The target was an Imm1 family immunity protein from Mesorhizobium.

Target sequence: MSHPNFIVRAVIDDWHGNLLSDEEVLVPSIEVISDLVGLLNADDRTIVSLFGRNGSSLTIGGGGDRYIVFVSTPDENLWNLTSERSETEKNIVLKIGGQEGDFSTRQIIDRTLAMYAIRSFFTDGTLQPADRWEKQT

Starting minibinder sequence: MDIRERLRFILGILFMSVPPEDREEFKSLSKKALEELEKELEKDPEEASIVFQRKIQEFLRELRR

Modelled complex:
């Protein structure tokens, strides 16, 4: 029997110039998580982190339908979600946590795929679609 | 949420933007930057955050060359 609340905590950043604050929601519903993702604007709201009861976490950053998604597992591995393979050579700059990151188009996830992955993680911490998650070393 | 924990996740995303050959250096810089931030947070949280952000930004800019 699955546990109804795999995600125990969600956090979103809130930048005021160079000062970071955050907002925390305990035991968020999927609707609340979706709303938090909707606040992301790659400017003063740039990252949502979701914490699972098993010690894993999913982090989504960006905004404007362009996101970077990764999961940290308890065994200290990082997994990033990739989009369909793109032939564009130009990296995409996103502001994440007050910093500009230069990401390949394969790392850029649209909201539809990001929310699909988030719903799977919300349910039981699974990484879906499995063939789009790449382990980082 | 503890600011250290928060910044670790931000650095995790930025790690994805670092070329594989430079990732060990980024990890080392990140660890040192977080230790320095922790020491300064009690004194001047705004200045500590500014110094931290500048250090990370400078490293990332050098990688883009």
């Amino acid at each position: 029997m699955s546990h109804p609340n795999f995600i125990v905590r969600a956090v979103i950043d809130d930048w005021h110039g160079n000062l970071l604050s955050d907002e925390e929601v305990l035991v968020p519903s999927i609707e609340v998580i979706s709303d938090l993702v909707g606040l992301l604007n790659a400017d003063d709201r740039t990252i949502v982190s979701l914490f699972g009861r098993n010690g894993s976490s999913l982090t989504i950053g960006g905004g404007g339908d362009r996101y970077i998604v990764f999961v940290s597992t308890p065994d200290e591995n990082l997994w990033n979600l990739t989009s369909e393979r793109s032939e564009t050579e130009k990296n995409i700059v996103l502001k994440i946590g007050g910093q500009e990151g230069d990401f390949s188009t394969r790392q850029i996830i649209d909201r539809t795929l990001a929310m699909y992955a988030i719903r799977s993680f919300f349910t039981d911490g699974t990484l879906q679609p499995a063939d789009r998650w790449e382990k980082q070393t | 949420m503890d600011i250290r924990e928060r910044l670790r996740f931000i650095l995790g995303i930025l790690f994805m933007s670092v070329p594989p050959e430079d990732r060990e250096e980024f990890k080392s810089l990140s660890k040192k930057a977080l230790e320095e931030l922790e020491k300064e947070l009690e004194k001047d949280p705004e200045e500590a955050s500014i110094v931290f952000q500048r250090k990370i930004q400078e490293f990332l800019r050098e990688l883009r060359r």

All structures and binding effects described here were computed rather than measured.

## Design 1: P20K

The predicted binding outcome for P20K, relative to the starting design, was essentially no change. Binder P20, in helix 2, had no consistent contact with the target, and the lysine variant could not be placed reliably. The starting sequence remained the working design.

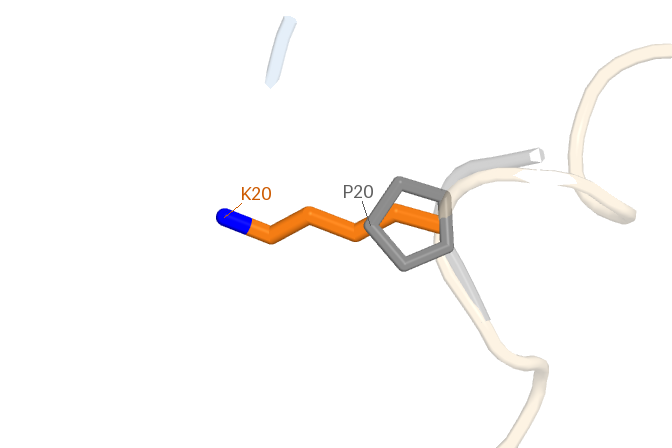
P20K, with the old side chain in gray and the new one in orange; target residues, blue in close-ups, are too distant to appear here. The close-ups each come from a single predicted structure, whose polar contacts are dashed; the text goes by what most predictions agree on, which may be fewer bonds.

## Design 2: R6S

The R6S variant was predicted to destabilize binding and was not kept. In helix 1, binder R6 had lain against target V11 and I47 and hydrogen-bonded to S49. Serine was probably too short to preserve these contacts, although the variant's position on the target was uncertain.

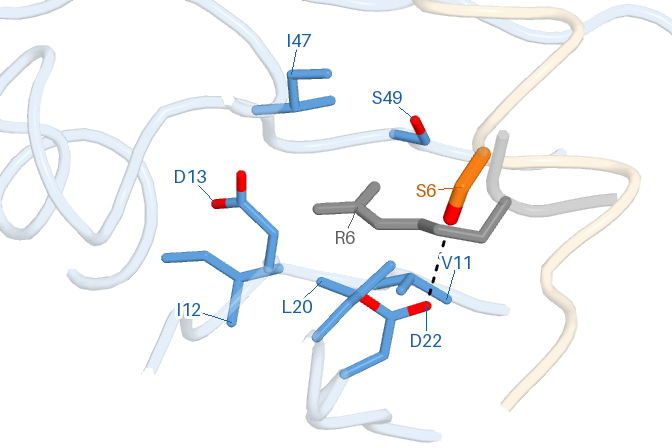
R6S, shown with target residues including V11, I47 and S49.

## Design 3: I10L

With I10L, modelled binding was about the same, and isoleucine was retained. In helix 1, leucine preserved the contacts with target I47 and G97 and added I96, while binder M16 gained target F103. This nonpolar patch appeared to accept either isomer, with no evident benefit from the added contacts.

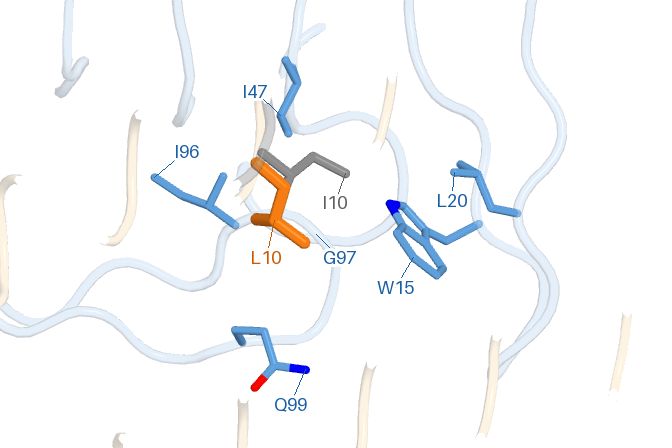
I10L, shown with target residues including I47, I96 and G97.

## Design 4: Q57V

Q57V was expected to weaken binding and was discarded. Binder Q57, in helix 3, had formed a backbone hydrogen bond with target Q99. Valine retains the backbone groups, so that contact alone did not explain the loss, and no reliable bound structure was obtained. Its β-branched side chain may have suited the helix poorly.

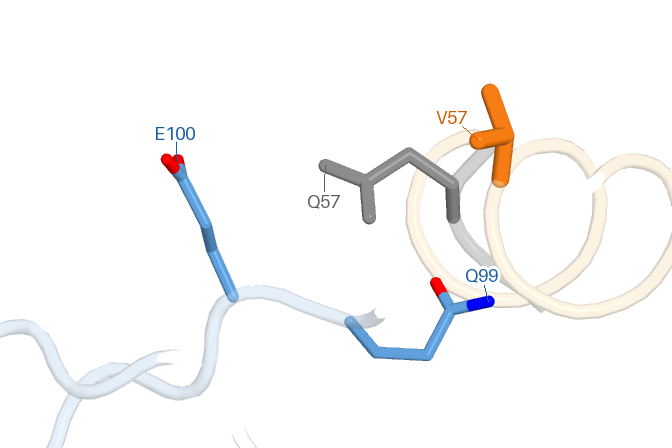
Q57V overlaid on the earlier design's pose, beside target Q99 and E100.

## Design 5: Q53N

Q53N was computed to be unfavorable for binding and was not adopted. From helix 3, binder Q53 had rested against target W15 and formed backbone-mediated hydrogen bonds with target N18 and Q99. Asparagine carries the same amide on a shorter side chain and may have lacked the necessary reach, although its placement was uncertain.

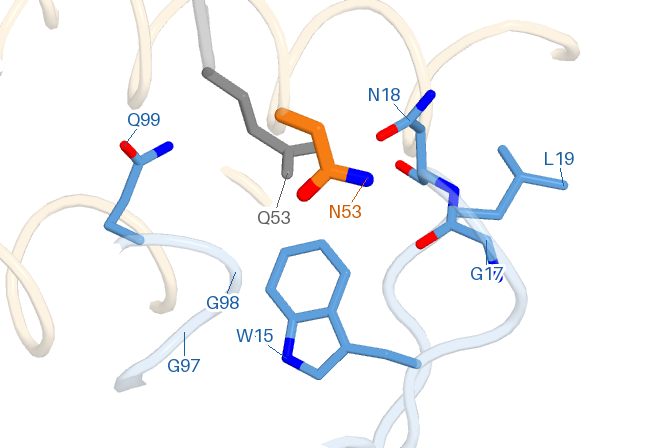
Q53N overlaid on the earlier design's pose, near target W15, N18 and Q99.

## Design 6: E5L+F9Y

Against the working design, the predicted outcome for E5L+F9Y was a loss, and neither mutation was kept. In helix 1, binder E5 had formed a salt bridge with target R9, and binder F9 had contacted target F51 and S57. Leucine removed the charge, while tyrosine added a hydroxyl that can be costly to bury. The variant had no dependable binding geometry, and either mutation could have been responsible.

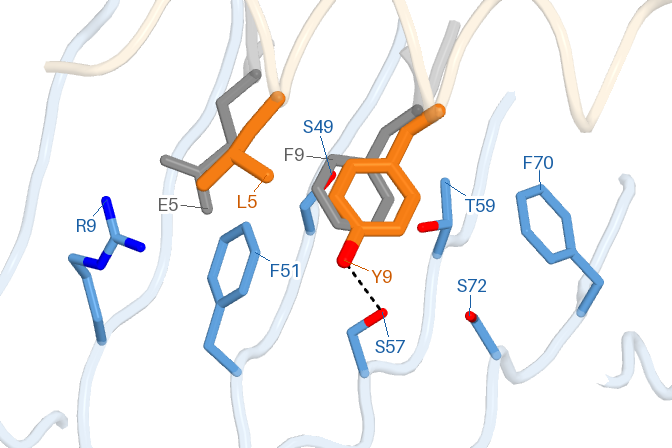
E5L+F9Y, shown with target residues including R9, F51 and S57.

## Design 7: M16R

The M16R variant was predicted to destabilize the complex and was set aside. Binder M16, in helix 1, had sat among target F70, L78, N80 and Q136, with a backbone hydrogen bond to Q107. The variant could not be positioned with confidence, but a charged guanidinium group was plausibly a poor match for this partly hydrophobic pocket.

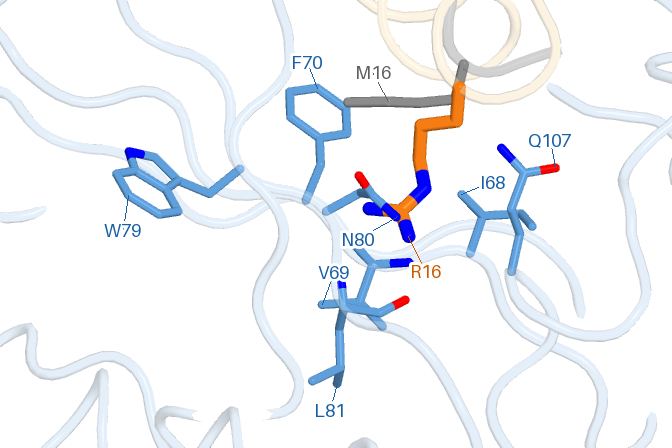
M16R overlaid on the earlier design's pose, near target F70, N80 and Q107.

## Design 8: M16F

With M16F, modelled binding improved, and the variant became the working design. Phenylalanine preserved the methionine contacts, including the backbone hydrogen bond to target Q107, and also reached target F103. An uncharged ring probably filled the space by the aromatic F70 and F103 more fully. The gain came despite lost contacts between binder I3 and target L20 and between binder R6 and target V11. Binder Q53 also lost its hydrogen bond to the target N18 backbone.

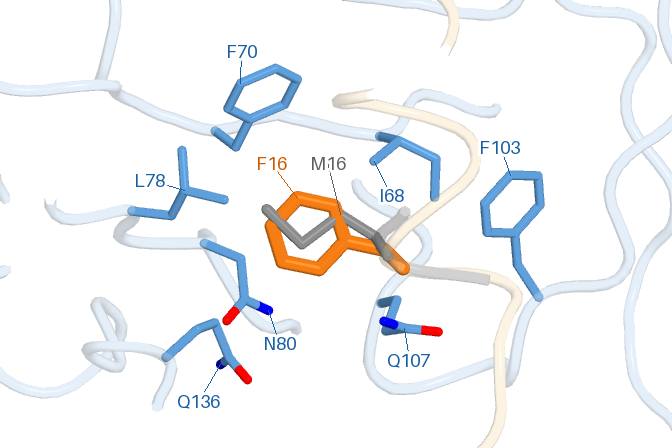
M16F, shown with target residues including F70, L78 and F103.

## Design 9: F9I

F9I was expected to strengthen binding and was carried forward. In the working design, binder F9 had contacted target F51, S57 and T59, whereas isoleucine met target I47 instead. Binder I13 also lost its contact with target I68. The benefit may therefore have come from a better fit of the compact aliphatic side chain against I47 rather than from broader contact.

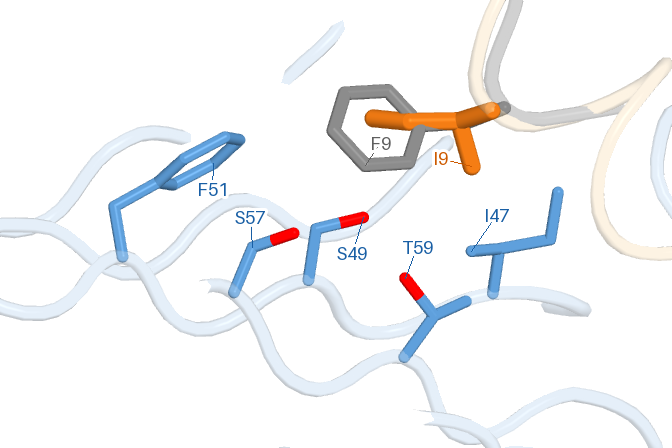
F9I, shown with target I47, S49, F51, S57 and T59.

## Design 10: L7Y+Q53H

L7Y+Q53H was computed to be favorable for binding, and both mutations were kept. Binder Q53 had by then only grazed target W15 and N18. Histidine, which offers both a flat ring and polar nitrogens, settled against W15 and hydrogen-bonded to the N18 backbone. Binder position 7, in helix 1, had no persistent target contact before or after the change. Elsewhere, binder I13 and S17 lost target T59 and D102, respectively. The contacts suggested a role for histidine, but neither mutation was tested alone.

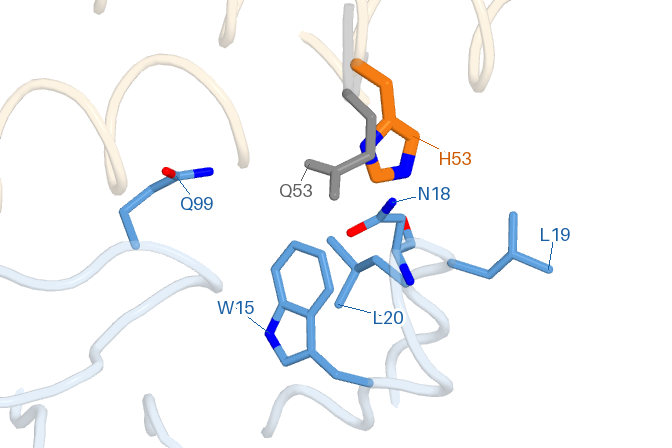
Q53H, shown with target residues including W15 and N18.

## Design 11: R8K

The predicted outcome for R8K was no appreciable change from the working design, which kept arginine. Neither side chain at this helix 1 position engaged the target consistently, and the positive charge was conserved.

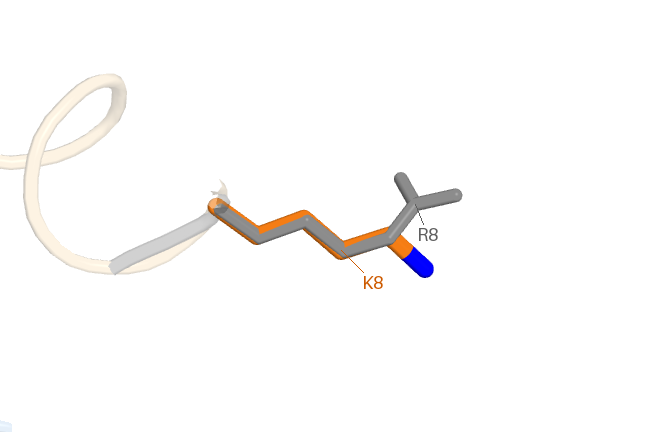
R8K, with no target residue near enough to be drawn.

## Design 12: G12N

The G12N variant was predicted to stabilize binding and became the working design. Binder G12, in helix 1, had made only marginal contact with target F70, whereas asparagine lay against both F70 and L78. It probably filled a gap beside the pocket holding binder F16. No hydrogen bond to the target was evident for the new amide.

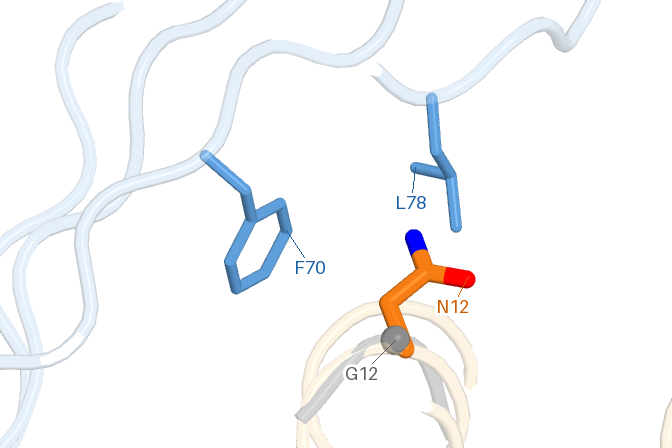
G12N, shown with target F70 and L78.

## Design 13: R6L

With R6L, modelled binding suffered severely, and arginine was retained. In the working design, binder R6 had lain against target L20 and formed a salt bridge with D22. Leucine kept only the L20 contact. Hydrogen bonds from binder M1 to target E24 and from binder R23 to target Q107 also disappeared, and gains by binder H53 at target N18 and L19 did not compensate. Together with R6S, this suggested that the position needed arginine's combination of length and a charged, hydrogen-bonding tip.

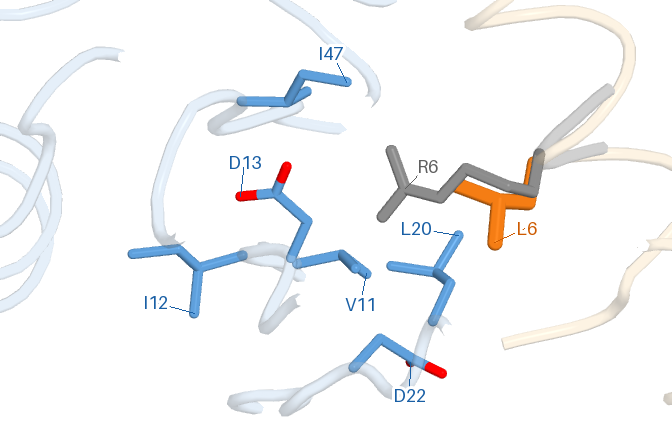
R6L, shown with target residues including L20 and D22.

## Design 14: F15M

F15M was expected to weaken binding and was not kept. Binder F15, in helix 1, had covered target L78 and Q136, while methionine only brushed L78. Binder M1 lost target D22 and E24, and binder I9 lost target I47, although binder I3, R6 and Y7 gained contacts. A flexible side chain apparently could not replace the broad face of the ring.

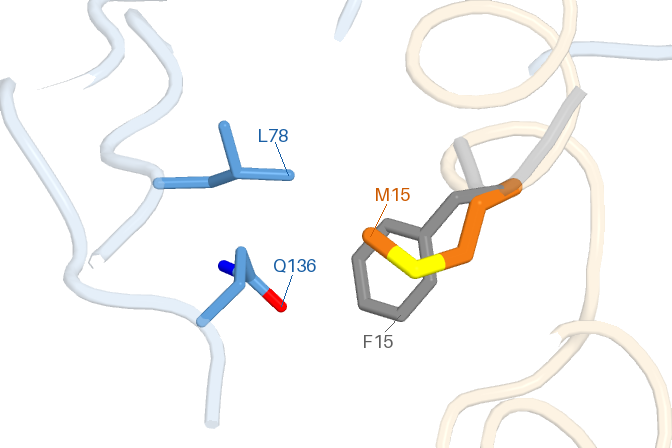
F15M, shown with target L78 and Q136.

## Design 15: M1Y

M1Y was computed to be strongly unfavorable for binding and was discarded. In the N-terminal loop, binder M1 had contacted target V11, D22 and F51 and formed a backbone hydrogen bond with E24. Tyrosine retained only D22, probably because its rigid ring could not fit where the flexible methionine had lain.

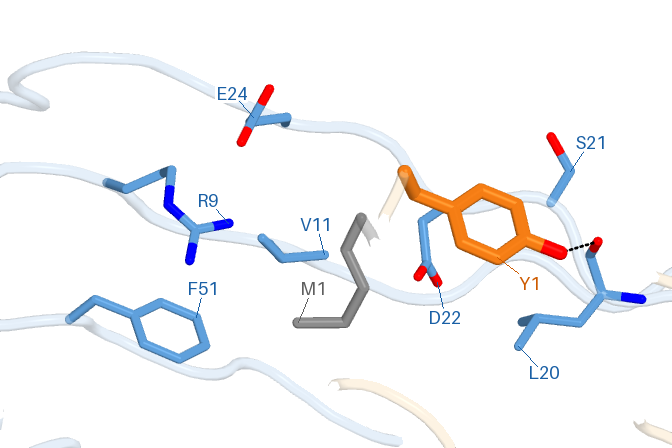
M1Y, shown with target residues including V11, D22, E24 and F51.

## Design 16: L37F

The predicted binding outcome for L37F was a loss, and the working design was left unchanged. Neither residue at this helix 2 position made steady contact with the target, so direct contacts did not explain the result. The larger ring may have shifted the binder's helices: binder M1 lost target D22 and E24, and binder F15 lost target L78, while binder R6, I10 and I13 gained contacts.

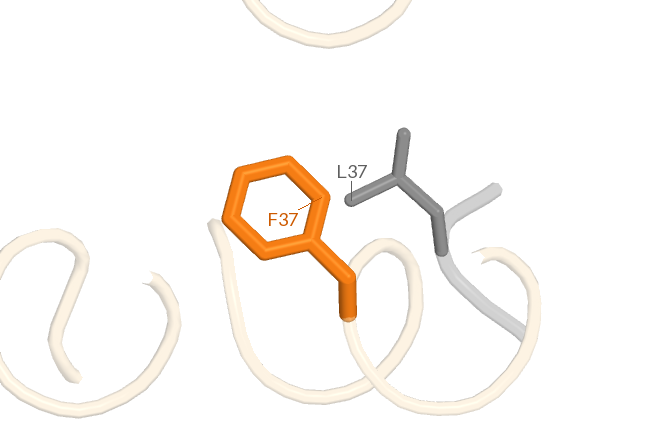
L37F, with no target residue near enough to be drawn.

## Final design and target preferences

The best design carried L7Y+F9I+G12N+M16F+Q53H. It was predicted to bind far better than the starting design, and its interface was modelled with confidence.

Final sequence: MDIRERYRIILNILFFSVPPEDREEFKSLSKKALEELEKELEKDPEEASIVFHRKIQEFLRELRR

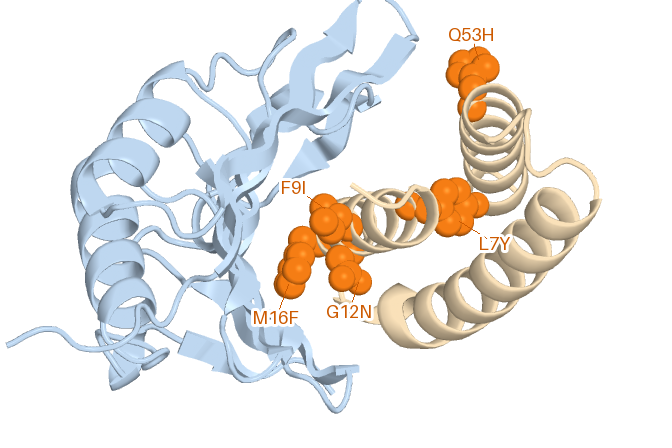
The final complex, with the target in pale blue, the binder in pale orange and side chains that differ from the start as orange spheres.

The predictions favored an interface carried mainly by binder helix 1. The target surface formed by F70, L78 and F103 was best served by phenylalanine at binder positions 15 and 16 and by asparagine rather than glycine at 12. Aliphatic side chains at binder positions 9 and 13 covered target I47, although 13 was never varied, and position 10 accepted isoleucine or leucine.

Near the binder's N-terminus, the models favored a flexible methionine at position 1 against target V11 and F51, and arginine at 6 opposite target D22. Binder E5 paired with target R9, but its contribution was not isolated. In helix 3, they favored glutamine over valine at 57, and histidine at 53 near target N18, the latter tested only alongside binder Y7.

The predictions argued against arginine at binder position 16, serine or leucine at 6, tyrosine at 1, methionine at 15, asparagine at 53 and the pair E5L+F9Y. They also disfavored phenylalanine at 37, even though that position lay away from the target.